Nanobody mutants against the LexA repressor

Target, the bacterial LexA repressor: MAKVSHSAKAFTPKQGQYLAFIDAYTRVHRRPPAEWEMQRHFGVTPPSVHQMVLTLERAGLIRRQPGSPRSIEVLVPPDQLPVLEIPNQSVKTSVSRY

Starting nanobody, numbered sequentially along its chain: QVQLVESGGGSVQAGGSLRLSCAASGSTSSISSFGWFRQAPGKEREGVAALLTSSGKAYYANSVKGRFTVSLDNAKNTVYLQMNSLKPEDTALYYCAAIPLKRVVTFYPGFYGYWGQGTQVTVSA

The two are predicted to dock like this:
């Protein structure tokens, strides 16, 4: 049975959704998404996406090469990723964490 | 190899209701999500409703929330879209689609591997 704990790197629900999107996109398209695809999926601004990418990198949840689009690699094992869900469904206001 | 066939489209006056059906056949055990999309002339295809098969959880675009209901009959491998309180703005070609990836539900059309041919819904004022 897989572990269900914070013994690995913890991430917020919003961070988990970004990780799940990058993983699913990469599996379908065989290359990572660019930031604009994340903007489109999450319905957020370019600065918001970029700030999240930097936050995920600082937290050790992804690896990337600055200046190289489509270089993001998810470092979280796939079985620890949440289900990729549609944004803004049941929650009208939520605490956003980067 | 999954085939999706929509039915139930038609013409209705504003305020009316329609129920769309999407019969899935073939290797359906790998489907994690079904989605309903629509496309009006001159507009991009947009997600309307989606259903994650593992939990039965439903997801809706803001423009249809409270009016449309997506459901799944596992015994028939048939997904339904109940459309109530229809508006002229709901006029579109409606597509059923399915995702063969585990643990994914989305309104991003690029993750959908299977598509029906569409059924027309026309709502007159």
């Amino acid at each position: 049975m897989a572990k269900v704990s914070h013994s690995a790197k913890a991430f917020t629900p919003k961070q988990g959704q970004y990780l799940a999107f990058i993983d699913a996109y990469t599996r379908v398209h065989r290359r990572p998404p660019a930031e604009w695809e994340m903007q489109r999926h999450f319905g957020v601004t370019p600065p918001s996406v970029h700030q999240m990418v930097l936050t995920l990198e600082r937290a050790g949840l992804i690896r990337r090469q600055p200046g190289s689009p489509r270089s993001i690699e998810v470092l979280v094992p796939p079985d620890q990723l949440p289900v990729l869900e549609i944004p803004n469904q049941s929650v009208k206001t939520s605490v956003s964490r980067y | 190899q999954v085939q999706l066939v929509e039915s139930g489209g038609g013409s209705v006056q504003a305020g009316g209701s329609l129920r769309l059906s999407c019969a899935a056949s073939g290797s359906t055990s790998s489907i994690s999500s079904f989605g309903w999309f629509r496309q009006a002339p001159g507009k991009e295809r947009e997600g309307v409703a989606a259903l994650l098969t593992s939990s039965g959880k439903a997801y809706y675009a803001n423009s249809v929330k409270g009016r449309f209901t997506v459901s799944l009959d596992n015994a028939k491998n048939t997904v339904y879209l109940q459309m109530n309180s229809l508006k002229p703005e709901d006029t579109a070609l409606y597509y059923c689609a399915a995702i063969p990836l585990k643990r994914v539900v989305t309104f991003y059309p690029g993750f959908y591997g299977y598509w029906g041919q569409g059924t027309q819904v026309t709502v007159s004022a």

Every structure and binding outcome here is predicted by computation, and none comes from an assay.

The first mutant makes Lys102→Pro and Phe111→Leu in the nanobody's CDR3 loop. Lys102 grazes target Arg27, while Phe111 rests against target Phe21, Ala24, Tyr25, Val28 and Leu84. Is it expected to keep, gain or lose binding relative to the starting design?

Prediction: A large gain, making this the running best. Pro102 still grazes Arg27, and Leu111 gives up only Leu84. Nanobody Leu101 now reaches target Ala24, Thr106 hydrogen-bonds to target His41, and Tyr108 meets target Phe21, though Leu52 loosens from target Val83. A smaller side chain at 111 and a stiffer backbone may together seat the loop better.

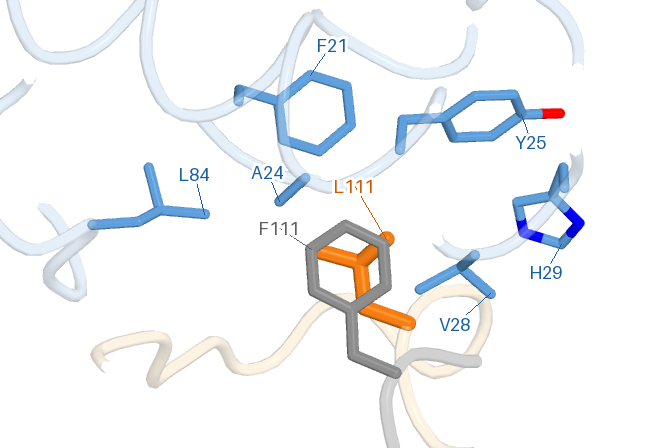
Phe111→Leu is shown near target Phe21, Tyr25 and Val28, with the old side chain gray, the new one orange and target residues blue. Throughout, dashed lines are the polar contacts of just the one model drawn; a bond that most other predictions lack is treated as absent in the text.

Next come Thr53→Val in CDR2, with Leu101→Asn, Leu111→Phe and Gly113→Ser in CDR3. Leu101 touches target Ala24, Arg27 and Val28, and Leu111 covers target Phe21, Ala24, Tyr25 and Val28; the others make no lasting contact. Is predicted affinity enhanced over the running best?

Prediction: No, greatly diminished. The nanobody shifts and Asn101 loses hold of the target. Phe111 regains target Leu84, but the Thr106 hydrogen bond and Tyr108's contact with target Phe21 disappear. Polar asparagine probably suits this greasy patch poorly, and phenylalanine may unseat the loop.

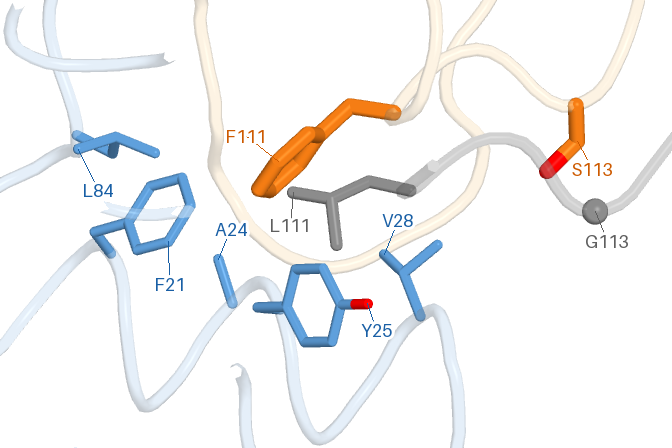
Leu111→Phe and Gly113→Ser are shown with target Phe21, Tyr25 and Leu84.

Consider Arg103→Val and Gly110→Leu in CDR3. Arg103 hydrogen-bonds to the backbone of target Leu81, lies against target Val83 and pairs backbones with target Leu84. The backbone of Gly110 hydrogen-bonds to target His29. Is the expected effect enhancing, neutral or detrimental?

Prediction: Strongly detrimental, with no reliable binding arrangement. Valine cannot make arginine's side-chain hydrogen bond, and leucine may crowd the space glycine leaves.

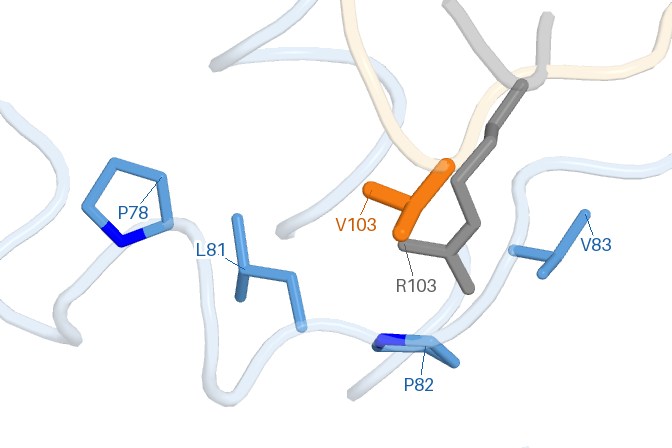
Arg103→Val is shown beside target Leu81, Pro82 and Val83.

Another mutant combines Tyr59→Arg in CDR2 with Leu111→Ser. Tyr59 hydrogen-bonds to target Glu85 and touches target Ile86; Leu111 sits on the target's helical patch around Phe21. Does this weaken modelled binding?

Prediction: Yes, severely, and the nanobody's placement becomes uncertain. Serine is probably too small and polar for that patch, and any attraction between Arg59 and target Glu85 does not rescue the mutant.

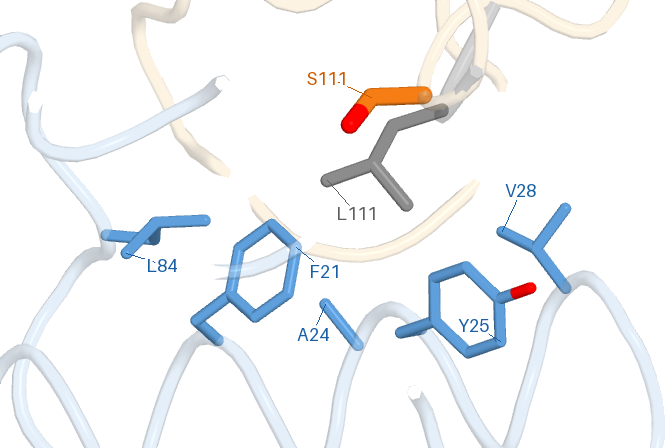
Leu111→Ser is overlaid on the earlier design's pose, near target Phe21, Tyr25 and Val28.

Now take Ala50→Ile and Tyr59→Phe in CDR2, with Tyr108→Gln and Gly110→Gln in CDR3. Ala50 brushes target Ile86, Tyr59 bonds to target Glu85, and Gly110 to target His29. Tyr108 nestles among target Phe21, Tyr25, Glu37, Arg40 and His41. Is this mutant predicted to outperform the running best?

Prediction: No, it underperforms by far, yielding no dependable complex. Losing both Tyr59's hydroxyl and Tyr108's broad ring is a plausible cause.

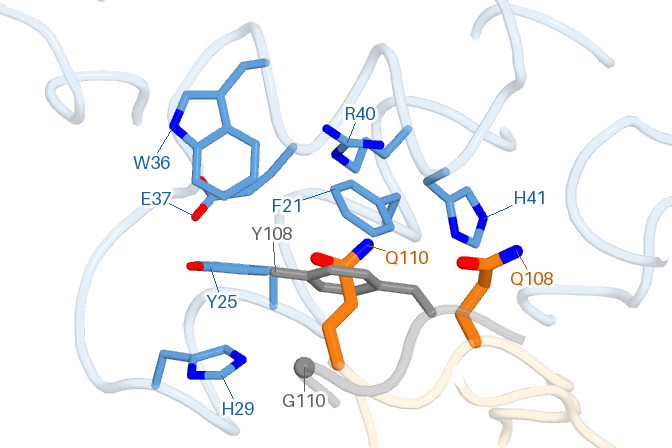
Tyr108→Gln and Gly110→Gln are shown with target Phe21, His29, Glu37 and His41.

The next mutant carries Leu52→Trp and Tyr59→Ile in CDR2, plus Leu101→Ser and Thr106→Ala in CDR3. Leu52 skims target Val83, Leu101 touches target Ala24, Arg27 and Val28, and Tyr59 and Thr106 hydrogen-bond to target Glu85 and His41 respectively. Should we expect binding to be kept, gained or lost?

Prediction: A large loss, with no trustworthy placement. Removing two hydrogen-bonding hydroxyls and leucine's nonpolar bulk at 101 probably weakens several anchors at once.

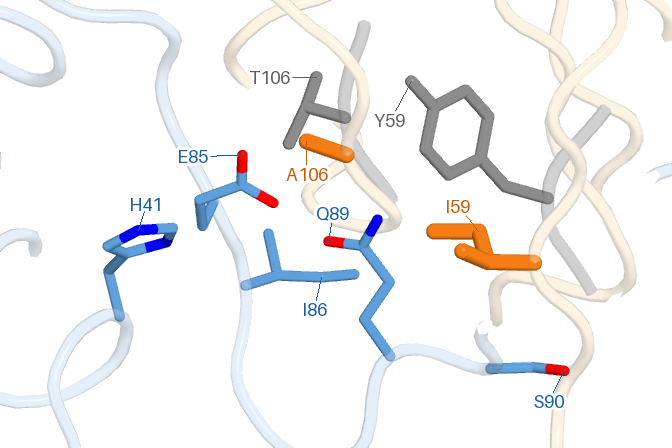
Tyr59→Ile and Thr106→Ala are shown with target His41, Glu85 and Ile86.

Phe34→Tyr in CDR1 joins Pro100→Val and Pro109→Glu in CDR3. None of the old residues steadily touches the target. Does the mutant show enhanced computed affinity?

Prediction: Yes, enhanced, and all three mutations enter the running best. The new residues also stay clear of the target, so contacts do not explain the gain. Replacing two prolines might let CDR3 settle more comfortably.

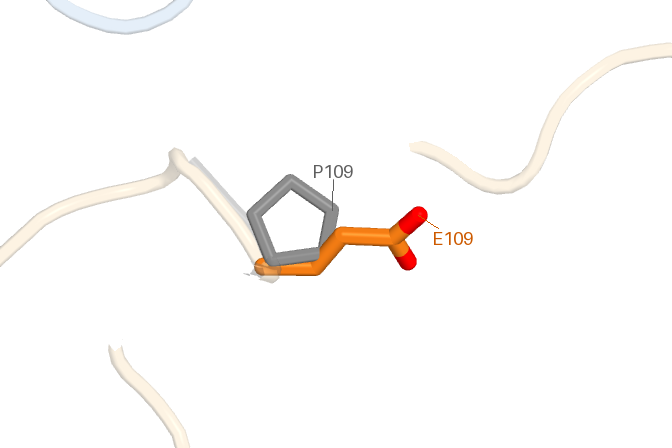
Pro109→Glu is shown, with no target residue near enough to draw.

Consider Tyr59→Lys, Leu101→Ile, Arg103→Phe and Leu111→Tyr. Tyr59 engages target Glu85 and Ile86, and Arg103 holds target Leu81, Val83 and Leu84. Both leucines lie on the target's helix at Ala24 and Val28. How would you classify the predicted effect on affinity?

Prediction: Strongly detrimental; no convincing complex forms. Phenylalanine cannot supply arginine's side-chain hydrogen bond, and tyrosine may be too bulky at 111, though neither is tested alone.

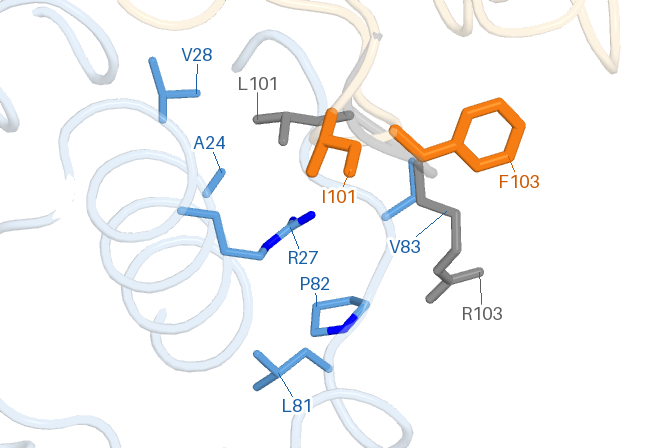
Arg103→Phe and Leu101→Ile are overlaid on the earlier design's pose, near target Arg27, Val28, Leu81 and Val83.

Leu52→Arg in CDR2 is paired with Phe107→Tyr in CDR3. Leu52 only skims target Val83, while Phe107 leans on target Ile86. Is binding expected to weaken?

Prediction: No, it looks unaffected, and the running best stays. Arg52 makes fuller contact with Val83, and Tyr107 keeps Ile86. The shared aromatic ring probably does the same job at 107.

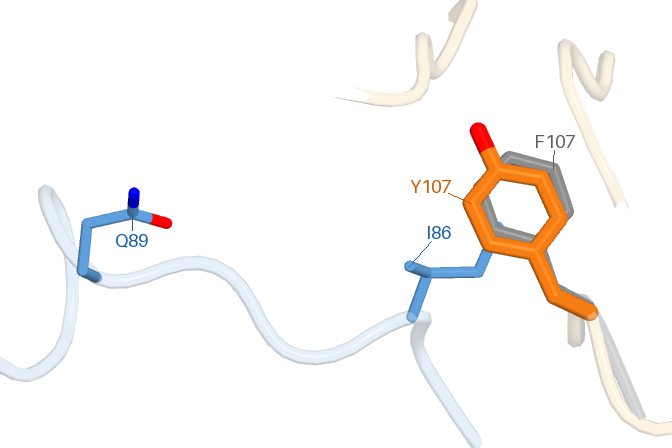
Phe107→Tyr is shown beside target Ile86 and Gln89.

This CDR3 mutant has Leu101→Tyr, Val104→Arg, Val105→Tyr and Tyr108→Phe. Leu101 lies by target Val28, Val104 touches target Leu84, and Val105 pairs backbones with that leucine while touching target Ile86. Tyr108 sits between target Phe21 and His41. Is it correct to expect it to outperform the running best?

Prediction: Incorrect; it falls far behind and has no reliable placement. Three larger side chains may crowd the loop and disrupt its backbone pairing.

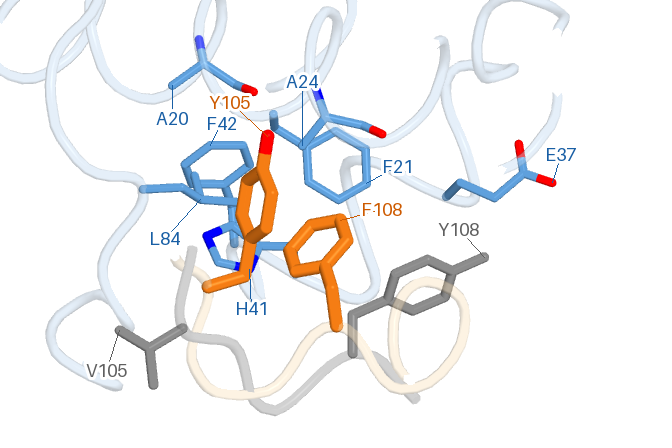
Tyr108→Phe and Val105→Tyr are overlaid on the earlier design's pose, near target Phe21, Glu37, His41 and Leu84.

Next are Tyr59→Thr, Arg103→Tyr and Tyr108→His. Tyr59 bonds to target Glu85, Arg103 bonds to target Leu81 and Leu84, and Tyr108 spans the target's helices from Phe21 to His41. Is the mutant likely to keep, gain or lose binding?

Prediction: Likely to lose a great deal, with its position on the target unresolved. Threonine and histidine have less reach than tyrosine, and a ring probably substitutes poorly for arginine's flexible, charged chain.

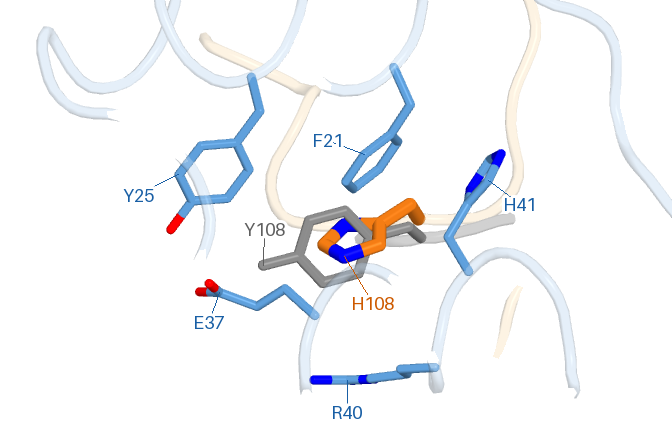
Tyr108→His is shown among target Phe21, Tyr25, Glu37, Arg40 and His41.

Adjacent CDR3 residues change in Leu101→Ile, Pro102→Val, Arg103→Trp and Val104→Ile. Leu101 touches target Ala24, Arg27 and Val28, Pro102 grazes target Arg27, Arg103 bonds to target Leu81 and Leu84, and Val104 meets target Leu84. Is modelled affinity enhanced?

Prediction: No, sharply diminished. Val102 and Ile104 both reach target Ala24, but Leu111 loses it and Ile101 retains only Val28. Trp103 merely brushes target Val83 and Leu84, with both hydrogen bonds gone. The added nonpolar contact apparently cannot replace them.

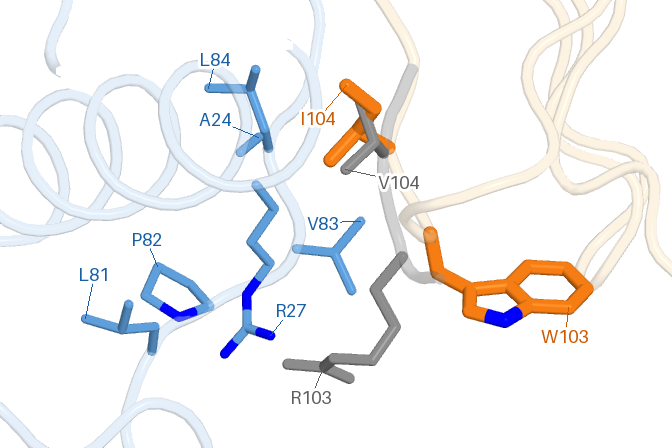
Val104→Ile and Arg103→Trp are shown with target Ala24, Leu81, Val83 and Leu84.

Take Leu52→Gln with Leu101→Phe. Leu52 skims target Val83, and Leu101 rests on target Ala24, Arg27 and Val28. Is the computed effect enhancing, neutral or detrimental?

Prediction: Strongly detrimental. Gln52 skims Val83 as before, while Phe101 keeps Ala24 and Arg27 but loses Val28. Position 101 is the likelier cause, suggesting that shape matters there as well as hydrophobicity.

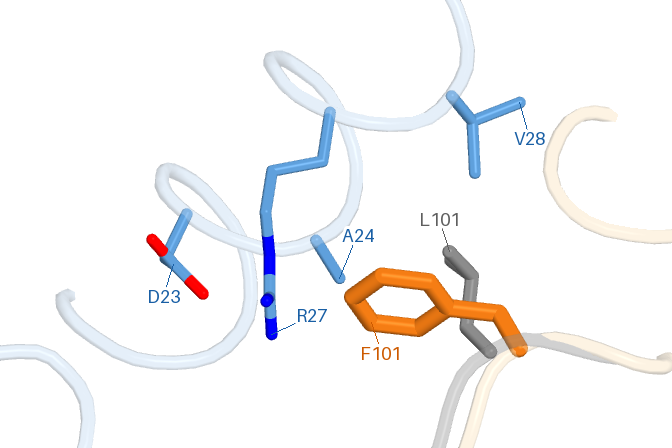
Leu101→Phe is shown beside target Ala24, Arg27 and Val28.

Now Leu52→Arg and Phe107→Tyr accompany Leu101→Val and Pro102→Gln. Leu52 lightly touches target Val83, Phe107 leans on target Ile86, Leu101 covers target Ala24, Arg27 and Val28, and Pro102 grazes that arginine. Does this weaken predicted binding?

Prediction: No, it strengthens it, and all four mutations join the running best. Val101 keeps Arg27 and Val28, and the backbone of Gln102 hydrogen-bonds to Arg27. Arg52 rests on Val83 and Tyr107 on Ile86, while nanobody Val104 leaves target Leu84. Since Arg52 and Tyr107 were neutral as a pair, the gain probably comes from 101 and 102, perhaps through the new hydrogen bond.

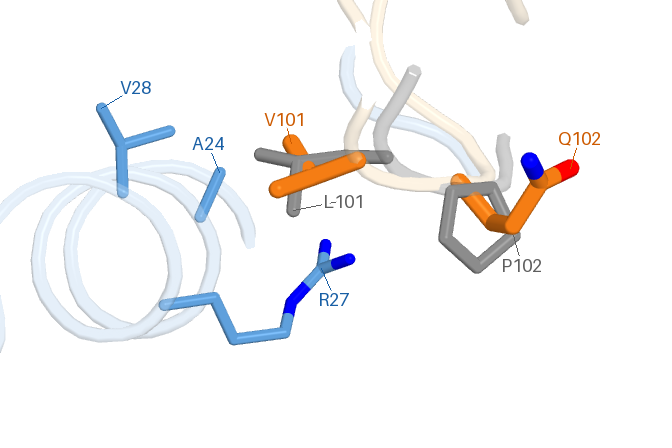
Leu101→Val and Pro102→Gln are shown with target Ala24, Arg27 and Val28.

Consider Val101→Asn, Gln102→Lys and Leu111→Phe. Val101 touches target Arg27 and Val28, Gln102 bonds to that arginine, and Leu111 covers the target's patch around Phe21. Is this mutant expected to beat the running best?

Prediction: No, it does far worse, with no credible binding arrangement. Asn101 and Phe111 again appear together in a losing mutant, probably fitting the helix poorly, and Lys102 brings positive charge near target Arg27.

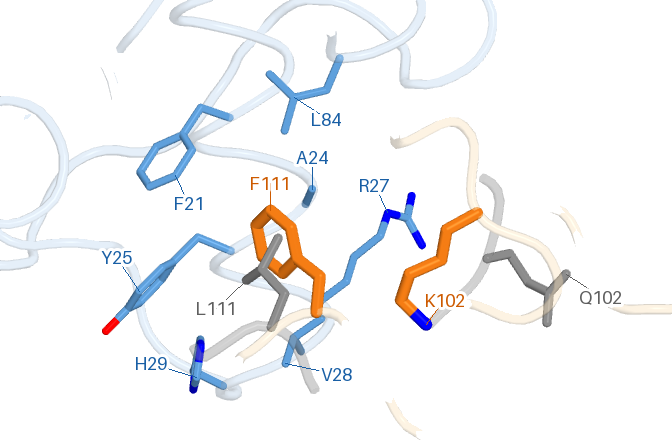
Leu111→Phe and Gln102→Lys are shown with target Phe21, Tyr25, Arg27 and Val28.

Gln102→Asp comes with Thr106→Tyr. Gln102 hydrogen-bonds through its backbone to target Arg27, and Thr106 hydrogen-bonds to target His41. Will predicted binding be kept, gained or lost?

Prediction: A large loss, and the complex is poorly defined. Although aspartate could attract Arg27, tyrosine's hydroxyl sits much farther out than threonine's and may overshoot His41.

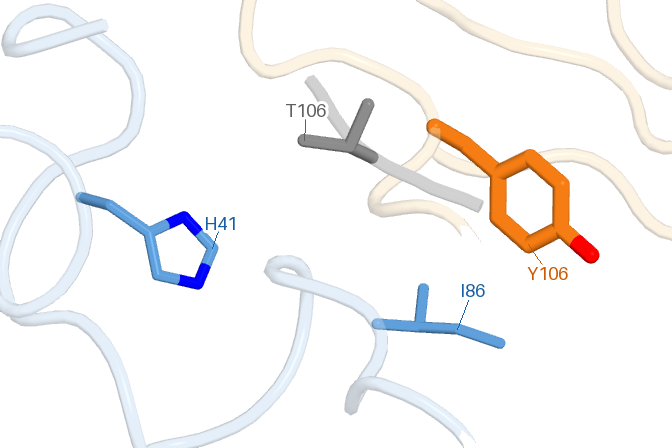
Thr106→Tyr is shown near target His41 and Ile86.

In Tyr107→Met and Tyr108→Trp, neighbouring CDR3 rings change. Tyr107 leans on target Ile86, and Tyr108 contacts target Phe21, Tyr25, Glu37, Arg40 and His41. Is enhanced affinity expected?

Prediction: No, it is much diminished. Met107 keeps Ile86, but Trp108 loses Arg40 and the nanobody shifts. Its framework Glu44 forms a salt bridge with target Arg40, while Val105 slips from target Ile86 and Leu111 from target Val28. The larger ring may push the loop out of place.

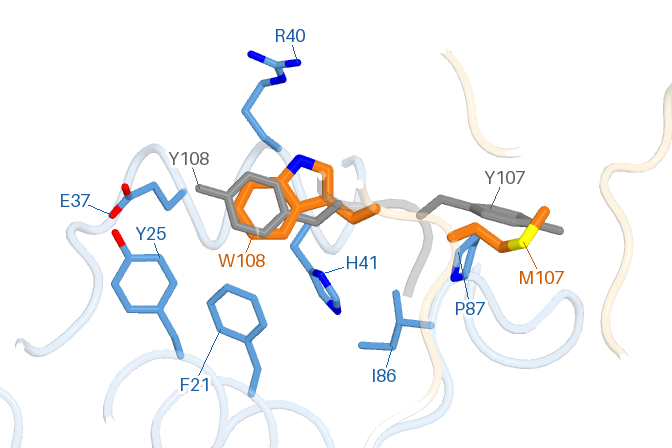
Tyr108→Trp and Tyr107→Met are shown with target Phe21, Arg40, His41 and Ile86.

Arg52→Asn is combined with Val104→Phe and Gly110→Pro. Arg52 rests on target Val83, Val104 on target Ala24, and Gly110's backbone bonds to target His29. How should the modelled effect be classified?

Prediction: Strongly detrimental, leaving no dependable placement. Proline restricts the backbone and lacks an amide hydrogen, which could break the His29 bond, while phenylalanine may overfill position 104.

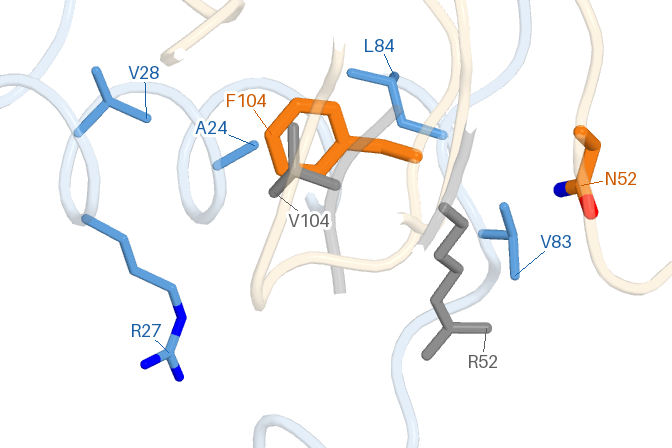
Val104→Phe and Arg52→Asn are shown with target Ala24, Val83 and Leu84.

The overall best is the mutant that introduced Val101 and Gln102, predicted to bind far better than the start through a confidently modelled interface. It carries Phe34→Tyr, Leu52→Arg, Pro100→Val, Leu101→Val, Lys102→Gln, Phe107→Tyr, Pro109→Glu and Phe111→Leu.

Final nanobody: QVQLVESGGGSVQAGGSLRLSCAASGSTSSISSYGWFRQAPGKEREGVAALRTSSGKAYYANSVKGRFTVSLDNAKNTVYLQMNSLKPEDTALYYCAAIVVQRVVTYYEGLYGYWGQGTQVTVSA

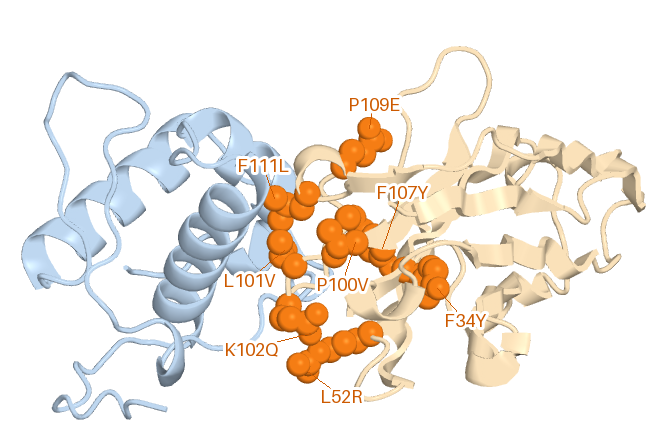
The whole final complex shows the target in pale blue, the nanobody in pale orange and side chains differing from the start as orange spheres.

The predictions favor a CDR3 that bridges the target's helices and its Leu81 to Ile86 loop, although every mutant combines changes, so single-position preferences are inferences. Along the target loop, they favor nanobody Arg103 bonding to Leu81 and Leu84, Val105 pairing backbones with Leu84 and Ile86, Tyr59 bonding to Glu85, and phenylalanine or tyrosine at 107 against Ile86.

Against the target helices, they favor compact nonpolar side chains: valine or leucine at 101 touching Arg27 and Val28, valine at 104, and leucine at 111 over Phe21 and Tyr25. They also favor Tyr108 between the helices, and hydrogen bonds from nanobody Gln102, Thr106 and Gly110 to target Arg27, His41 and His29 respectively. They disfavor polar or aromatic residues at nanobody positions 101 and 111, bulk at 104 to 106, and replacing Tyr59, Arg103, Tyr108 or Gly110.